The target was a DUF1801 domain-containing protein from a Chitinophagales bacterium.

Target sequence: MNDLDVFFHDLPRGEKEIALRLRELVLAAAPDFEEKFSYGVPYYFRHSRITCIWPASAPGGPKRGVFIGICRGHLMSNTQGLIEMGNRMQFGLIRYYDVKEIKAEPLMEILQEAIMVDDEIFRAKKIRNRSAGKRR

Starting minibinder: MDEEDRRLLRELAQIFAEFKESGDKAQAEKFKRIIVREFRRNHGASEEELEEIVDILRQFIENQ

Computed backbone of the complex, before any changes:
Amino acid sequence: MNDLDVFFHDLPRGEKEIALRLRELVLAAAPDFEEKFSYGVPYYFRHSRITCIWPASAPGGPKRGVFIGICRGHLMSNTQGLIEMGNRMQFGLIRYYDVKEIKAEPLMEILQEAIMVDDEIFRAKKIRNRSAGKRR
Amino acid sequence: MDEEDRRLLRELAQIFAEFKESGDKAQAEKFKRIIVREFRRNHGASEEELEEIVDILRQFIENQ
Repeated sequence: MNDLDVFFHDLPRGEKEIALRLRELVLAAAPDFEEKFSYGVPYYFRHSRITCIWPASAPGGPKRGVFIGICRGHLMSNTQGLIEMGNRMQFGLIRYYDVKEIKAEPLMEILQEAIMVDDEIFRAKKIRNRSAGKRR
Repeated sequence: MDEEDRRLLRELAQIFAEFKESGDKAQAEKFKRIIVREFRRNHGASEEELEEIVDILRQFIENQ
């Protein structure tokens, strides 16, 4: 059992149920997500940091429940109305207090959009680098 | 440590400040230790960069 499996297993029961369901949906959104610790919690990477799972028992977490973080929340359409930006310019979050609150379909739409945003930024950087390399 | 890491650090400190309703010094100190450890281990932060990180976290955590 790796350190991430231990992290989820050791969560208090209420947080554990929510966090495990979120983990399942995040990993279902992209089979090639790299799951690793960043800032003491699970983060999910492709070209960059895309999303994270932050339970109340982890430092920096909410007072109760779990949030899922959307690292580039400011670039999301948010047509589902789920992403809370607060006073933040970039990082968005969705708070859950009970596993029953997790609506899989709208959350998967958000996760898939976040993946596309990461891909588009990567492709734009790649095109810029190719153009810079051709200049003399 | 790159600019994306610095921005993420600032946003995470901001989130901590939003969830803090009281001066929970124990949680703030634990959060600070985790962030400093992360930047030392996984981002190759210099001692100067680590001092900057501590100052950023102090400002956001202690300002309400």

All structures and effects reported here come from a model's assessment of the predicted interface, not from measurement.

## Variant 1: Arg7Leu and Glu18Trp

Arg7Leu with Glu18Trp gave a far poorer predicted binder than the starting design, which remained the incumbent. On the binder's first helix, Arg7 had hydrogen-bonded to the target's Gln90, and Glu18 had formed a salt bridge with target Arg88. The variant could not be placed confidently on the target. Hydrophobic side chains may have been poor partners for those polar residues, but neither mutation can be blamed individually.

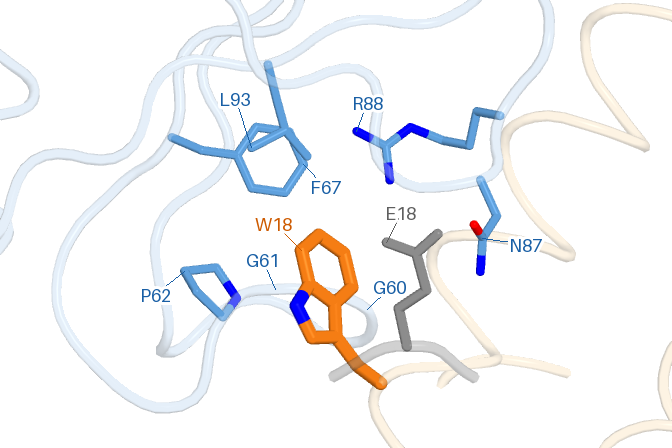
Glu18Trp laid onto the earlier design's pose near target Asn87 and Arg88, with the old side chain gray, the new one orange and target residues blue. Dashes in these pictures mark polar contacts in a single prediction; the discussion ignores those that don't recur across predictions.

## Variant 2: Glu4Leu and Glu18Asp

The pairing of Glu4Leu and Glu18Asp was computed to be unfavorable and was dropped. Both first-helix glutamates had made salt bridges, Glu4 with target Arg72 and Glu18 with target Arg88. Leucine has no charge, and aspartate holds its charge on a shorter arm, so both pairings may have suffered. There was no reliable structure of the complex to confirm this.

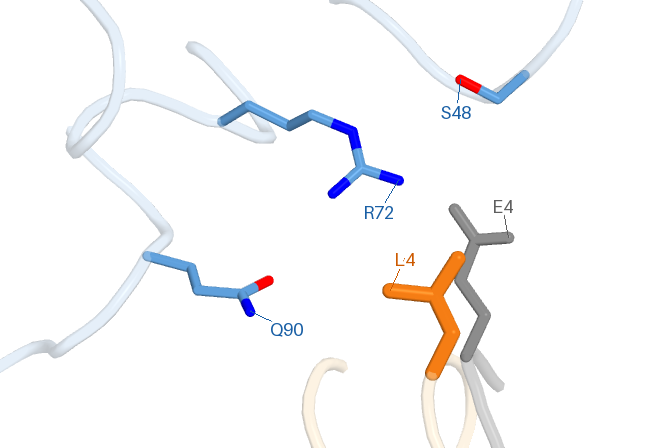
Glu4Leu with target Ser48, Arg72 and Gln90.

## Variant 3: Glu21Phe and Phe31Met

Together, Glu21Phe and Phe31Met were expected to hurt badly, and the incumbent stood. Glu21, in the loop after the binder's first helix, had formed a salt bridge with target Lys63. Phe31, on the second helix, had rested against target Pro59 and Gly60. The variant's position was uncertain, so a lost charge pair and the exchange of a flat ring for a flexible chain are only possible explanations.

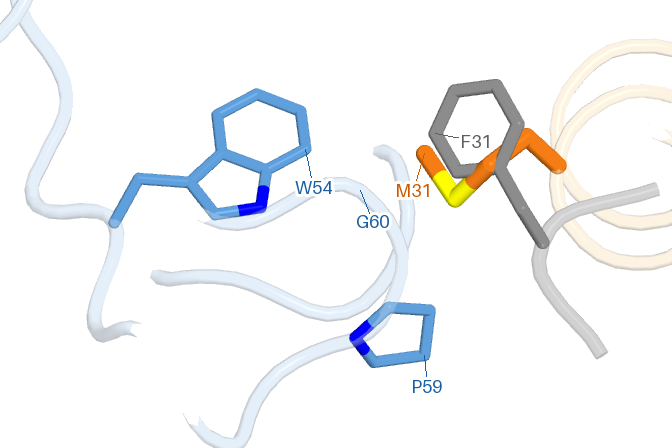
Phe31Met with target Trp54, Pro59 and Gly60.

## Variant 4: Leu8Val and Phe16Ile

Combining Leu8Val with Phe16Ile produced a poorer predicted binder, so neither was kept. From the first helix, Leu8 had touched target Tyr39 and Phe16 had touched target Gly60. No dependable arrangement emerged for the variant. Both replacements are smaller and branch close to the backbone, which could have cost reach as well as helix stability.

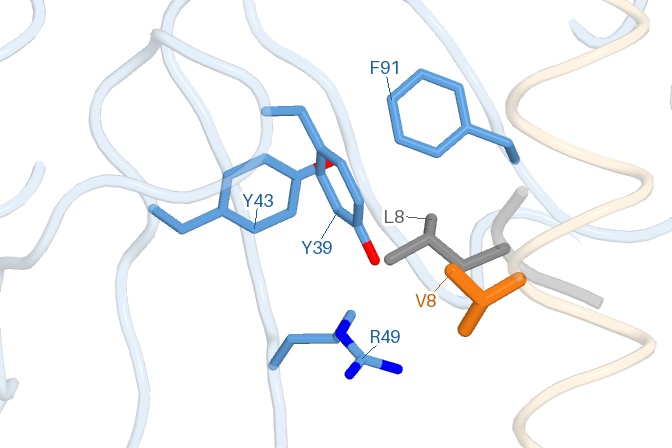
Leu8Val among target Tyr39, Tyr43, Arg49 and Phe91.

## Variant 5: Glu11Met and Lys30Ala

Glu11Met plus Lys30Ala was computed to be unfavorable, leaving the starting design in place. Glu11, on the first helix, had lain against target Arg88, Gln90 and Phe91 and hydrogen-bonded to the Phe91 backbone. Lys30, on the second, had leaned on target Pro59. Methionine is a weak hydrogen-bond acceptor and alanine has little reach, but the modelled complex was too uncertain to show what was lost.

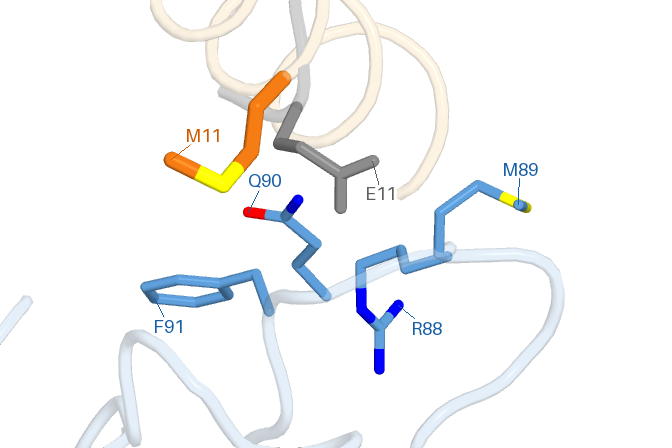
Glu11Met beside target Arg88, Met89, Gln90 and Phe91.

## Variant 6: Glu11Asp

Glu11Asp alone gave a better predicted binder and became the incumbent. Where the glutamate had hydrogen-bonded to the backbone of target Phe91, the aspartate bonded to the backbone of Met89, Gln90 and Phe91, while still nestling against Arg88 and Phe91. The shorter side chain probably put its carboxylate where this target loop's backbone amides could converge on it. With the charge unchanged, the gain appears to have come from geometry.

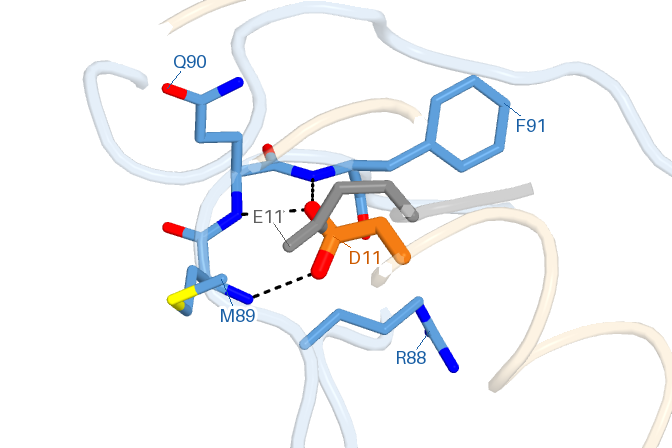
Glu11Asp at the target loop running from Arg88 to Phe91.

## Variant 7: Leu8Glu and Gln14Met

Leu8Glu and Gln14Met, both on the first helix, were expected to help and were carried forward. Glu8 kept leucine's contact with target Tyr39, added a hydrogen bond to it and formed a salt bridge with target Arg49. Met14 lay against target Arg88, as the glutamine had.

Elsewhere, binder Leu12 gained contact with target Phe91, while binder Glu21 lost its salt bridge to target Lys63 and binder His43 its hydrogen bond to target Tyr39. An acid seems well suited to a site offering a hydroxyl and a positive charge, although Met14 may have contributed too.

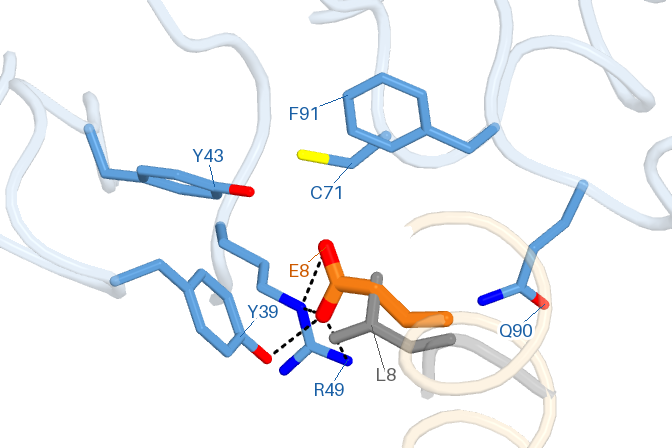
Leu8Glu with target Tyr39, Arg49 and their neighbors.

## Variant 8: Arg7His and His43Arg

The combination of Arg7His and His43Arg was computed to be favorable, making it the new incumbent. His7 preserved the arginine's contacts with target Met89 and Gln90, including the hydrogen bond to Gln90. On the second helix, His43 had only grazed target Tyr39 and Arg49, whereas Arg43 hydrogen-bonded to Tyr39.

That bond may have outweighed placing a positive charge near target Arg49 and losing the contact between binder Leu12 and target Phe91. The two mutations were not tested apart, however.

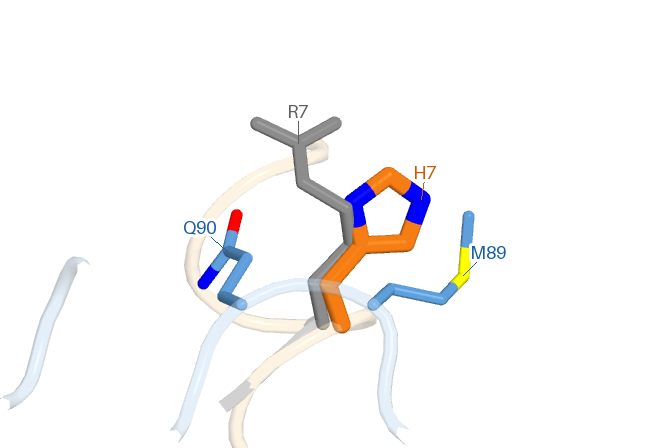
Arg7His next to target Met89 and Gln90.

## Variant 9: Glu18Arg and Ile34Met

With Glu18Arg and Ile34Met, the design became a poorer predicted binder, and the incumbent stayed. Arg18 gave up the salt bridge to target Arg88 and found no stable partner, plausibly because like charges repel. Met34, on the second helix, touched target Tyr39 and Pro59 just as isoleucine had. Nearby packing also loosened: binder Leu12 lost target Trp54, and binder Ile15 lost target Phe67 and Arg88.

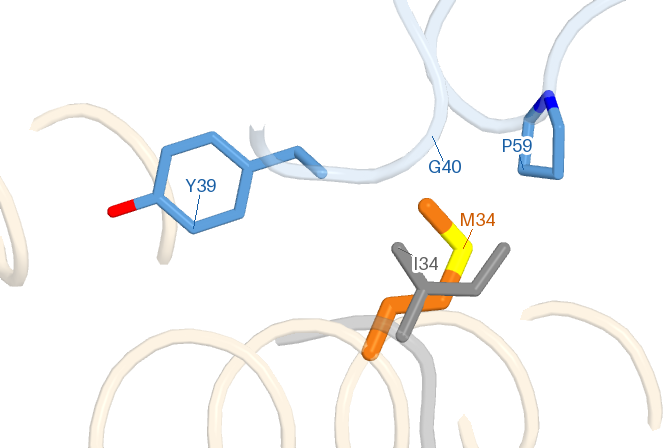
Ile34Met with target Tyr39, Gly40 and Pro59.

## Variant 10: Leu9Ile and Asn42Glu

Leu9Ile paired with Asn42Glu was expected to help, and both entered the incumbent. Position 9, on the first helix, had no lasting target contact before or after. On the second helix, Asn42 had brushed target Phe37, while Glu42 held no steady contact. The direct contacts therefore do not explain the gain. An indirect effect is possible, since target Arg49 switched its salt bridge from binder Asp5 to binder Glu38.

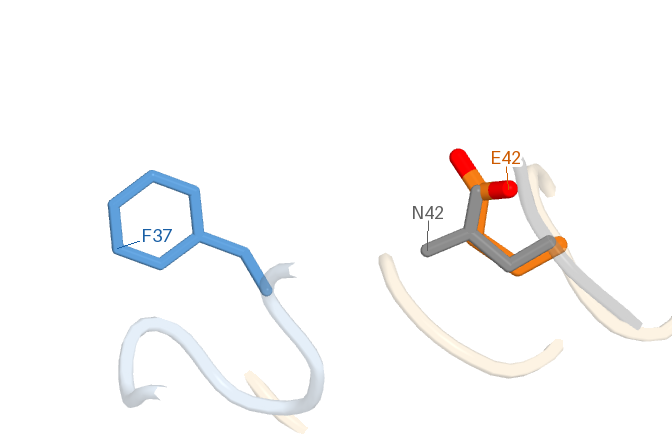
Asn42Glu near target Phe37.

## Variant 11: Glu38Ile

On its own, Glu38Ile was computed to be strongly unfavorable and was discarded. From the second helix, Glu38 had hydrogen-bonded to target Ser38 and the Tyr39 backbone, rested against both residues and formed a salt bridge with target Arg49. Isoleucine retained only the packing against Tyr39. Because nothing else was mutated, the loss belongs to this position, and it suggests that hydrophobic contact could not replace the polar network.

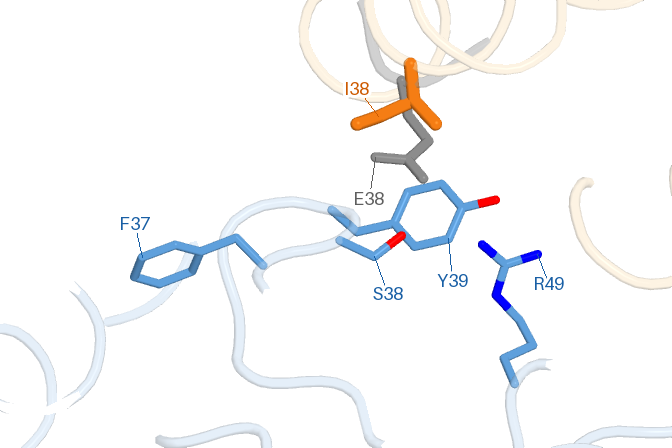
Glu38Ile with target Phe37, Ser38, Tyr39 and Arg49.

## Variant 12: Glu3Gln and Ile35Val

Predicted binding was essentially unchanged by Glu3Gln and Ile35Val, so the incumbent was retained. Neither side chain at position 3, early in the first helix, engaged the target steadily. On the second helix, Val35 still reached target Tyr39, which may be why the smaller residue was tolerated. Binder Met14 lost its contact with target Arg88 at no evident net cost.

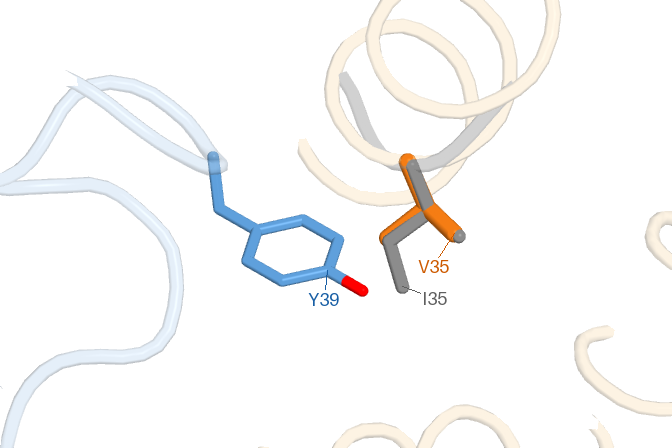
Ile35Val beside target Tyr39.

## Variant 13: Glu38Thr and Arg43His

Glu38Thr, joined by the reversion Arg43His, gave a poorer predicted binder and was not adopted. Thr38 kept the packing and backbone hydrogen bond with target Tyr39 but let go of target Ser38 and Arg49. His43 hydrogen-bonded to Arg49 in place of the arginine's bond to Tyr39, and binder Glu8 lost its salt bridge with Arg49.

Meanwhile, binder Glu42 picked up a hydrogen bond to target Ser38 and a salt bridge with Arg49. This substitute acid may have cushioned the loss of Glu38.

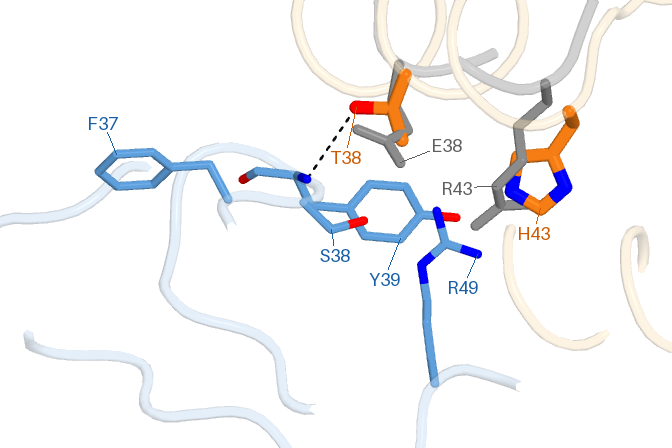
Glu38Thr and Arg43His around target Ser38, Tyr39 and Arg49.

## Variant 14: Arg10Gln and Glu18Gln

Arg10Gln and Glu18Gln were computed to be roughly neutral together and were left behind. On the first helix, Arg10 had only skimmed target Met89, and Gln10 had no persistent partner. Gln18 traded the glutamate's salt bridges with target Arg88 and Arg95 for hydrogen bonds to target Glu84 and Arg88, while binder Ile15 lost contact with target Leu93. Position 18 could apparently do without its charge if it remained polar and long enough.

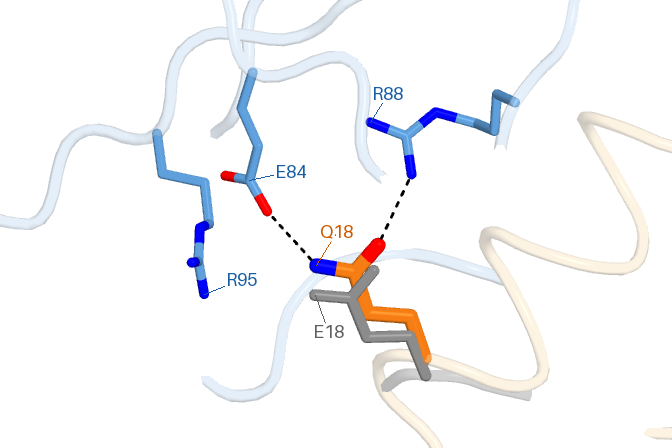
Glu18Gln with target Glu84, Arg88 and Arg95.

## Variant 15: Phe19Tyr and Glu38Asp

Introducing Phe19Tyr and Glu38Asp was expected to hurt, and the incumbent held. At the end of the first helix, Phe19 had sat against target Gly61, Pro62, Phe67, Leu93 and Arg95. Tyrosine kept all but Leu93, and neighboring binder Lys20 lost its hydrogen bond to the Gly61 backbone.

Asp38 held on to target Tyr39 but lost target Ser38 and Arg49, suggesting that charge without glutamate's length was insufficient here. Either mutation could have caused the decline.

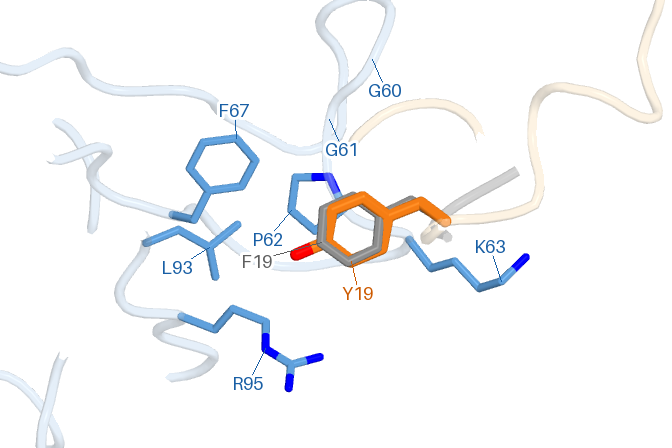
Phe19Tyr among target Gly61, Pro62, Phe67, Leu93 and Arg95.

## Variant 16: Ile34Leu

Ile34Leu made neither a better nor a poorer predicted binder, so isoleucine stayed. Leucine covered the same target residues, Tyr39 and Pro59, and seems to have been an adequate hydrophobic substitute. Some contacts slipped elsewhere without a clear penalty: binder Ile15 left target Leu93, and binder Lys20 and Glu38 lost their hydrogen bonds to the target backbone at Gly61 and Tyr39, respectively.

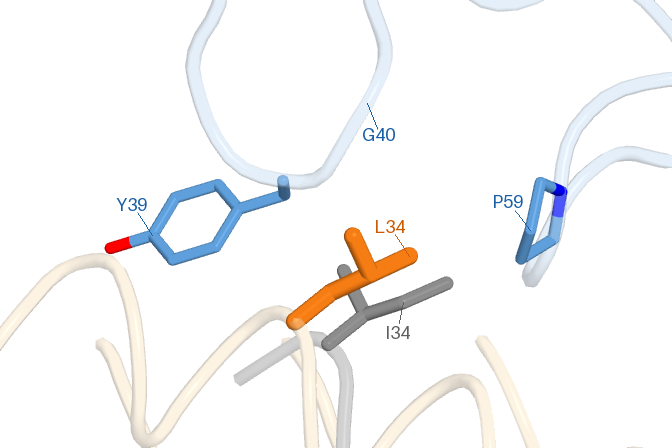
Ile34Leu with target Tyr39, Gly40 and Pro59.

## Variant 17: Asp11Asn and Ile15Leu

Asp11Asn with Ile15Leu was computed to be highly unfavorable and was rejected. Asn11 lost all of the aspartate's hydrogen bonds to the backbone of target Met89, Gln90 and Phe91, keeping only a packing contact with Phe91. Leu15 still met target Phe67, Arg88 and Phe91 but missed Leu93. A backbone hydrogen bond between binder Glu4 and target Gln90 also disappeared.

Asparagine replaces an accepting oxygen with a donor group and has no charge, which probably suits the loop's backbone amides poorly. The altered branching at position 15 may share the responsibility.

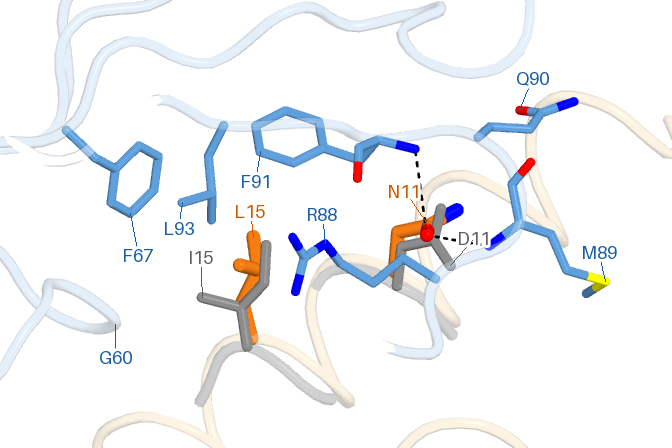
Ile15Leu and Asp11Asn with target Phe67, Leu93 and the loop from Arg88 to Phe91.

## Variant 18: His7Ser and Phe19Gln

His7Ser and Phe19Gln yielded a poorer predicted binder, and neither was taken up. Ser7 touched target Gln90 but, unlike histidine, did not reach Met89. Gln19 stayed against target Gly61 and Pro62 and added a hydrogen bond to the Lys63 backbone, yet lost Phe67, Leu93 and Arg95. Binder Ile15 also parted from target Leu93. The new hydrogen bond apparently could not make up for the reduced packing.

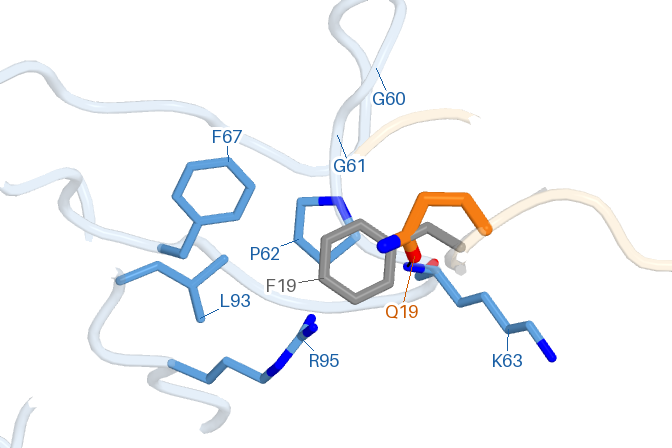
Phe19Gln with target Gly61, Pro62, Lys63, Phe67, Leu93 and Arg95.

## The final design

The best design overall was variant 10, a far better predicted binder than the start, with a confidently modelled interface. It carried Arg7His, Leu8Glu, Leu9Ile, Glu11Asp, Gln14Met, Asn42Glu and His43Arg.

Final sequence: MDEEDRHEIRDLAMIFAEFKESGDKAQAEKFKRIIVREFRRERGASEEELEEIVDILRQFIENQ

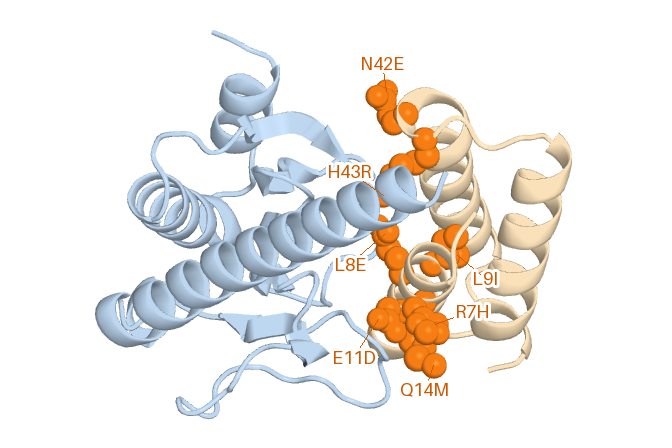
The whole final complex, with the target pale blue, the binder pale orange and side chains that differ from the start as orange spheres.

## What this target wants

The predictions favor acids of the appropriate length at two binder positions, each supported by a single mutation. Position 11 prefers a short aspartate, which bonds to the target backbone from Met89 to Phe91. Position 38 prefers a longer glutamate, which spans target Ser38, Tyr39 and Arg49. Paired mutations lend weaker support to binder Glu8 and Arg43 as hydrogen-bond partners for target Tyr39, and to a long polar residue, glutamate or glutamine, at position 18 facing target Arg88.

Alongside these polar anchors, the predictions favor keeping hydrophobic packing intact. Binder Ile15 and Phe19 cover target Phe67 and Leu93, while binder Leu12, Phe31, Ile34, Ile35 and Phe39 gather around target Tyr39 and Pro59. Leucine at 34 and valine at 35 were tolerated.

The clearest thing to avoid is trading Glu38 for a hydrophobic residue such as isoleucine. With less certainty, because they came in pairs, the predictions also disfavor shorter residues at 38, neutral ones at 11, tryptophan, aspartate or arginine at 18, and more polar replacements for Phe19.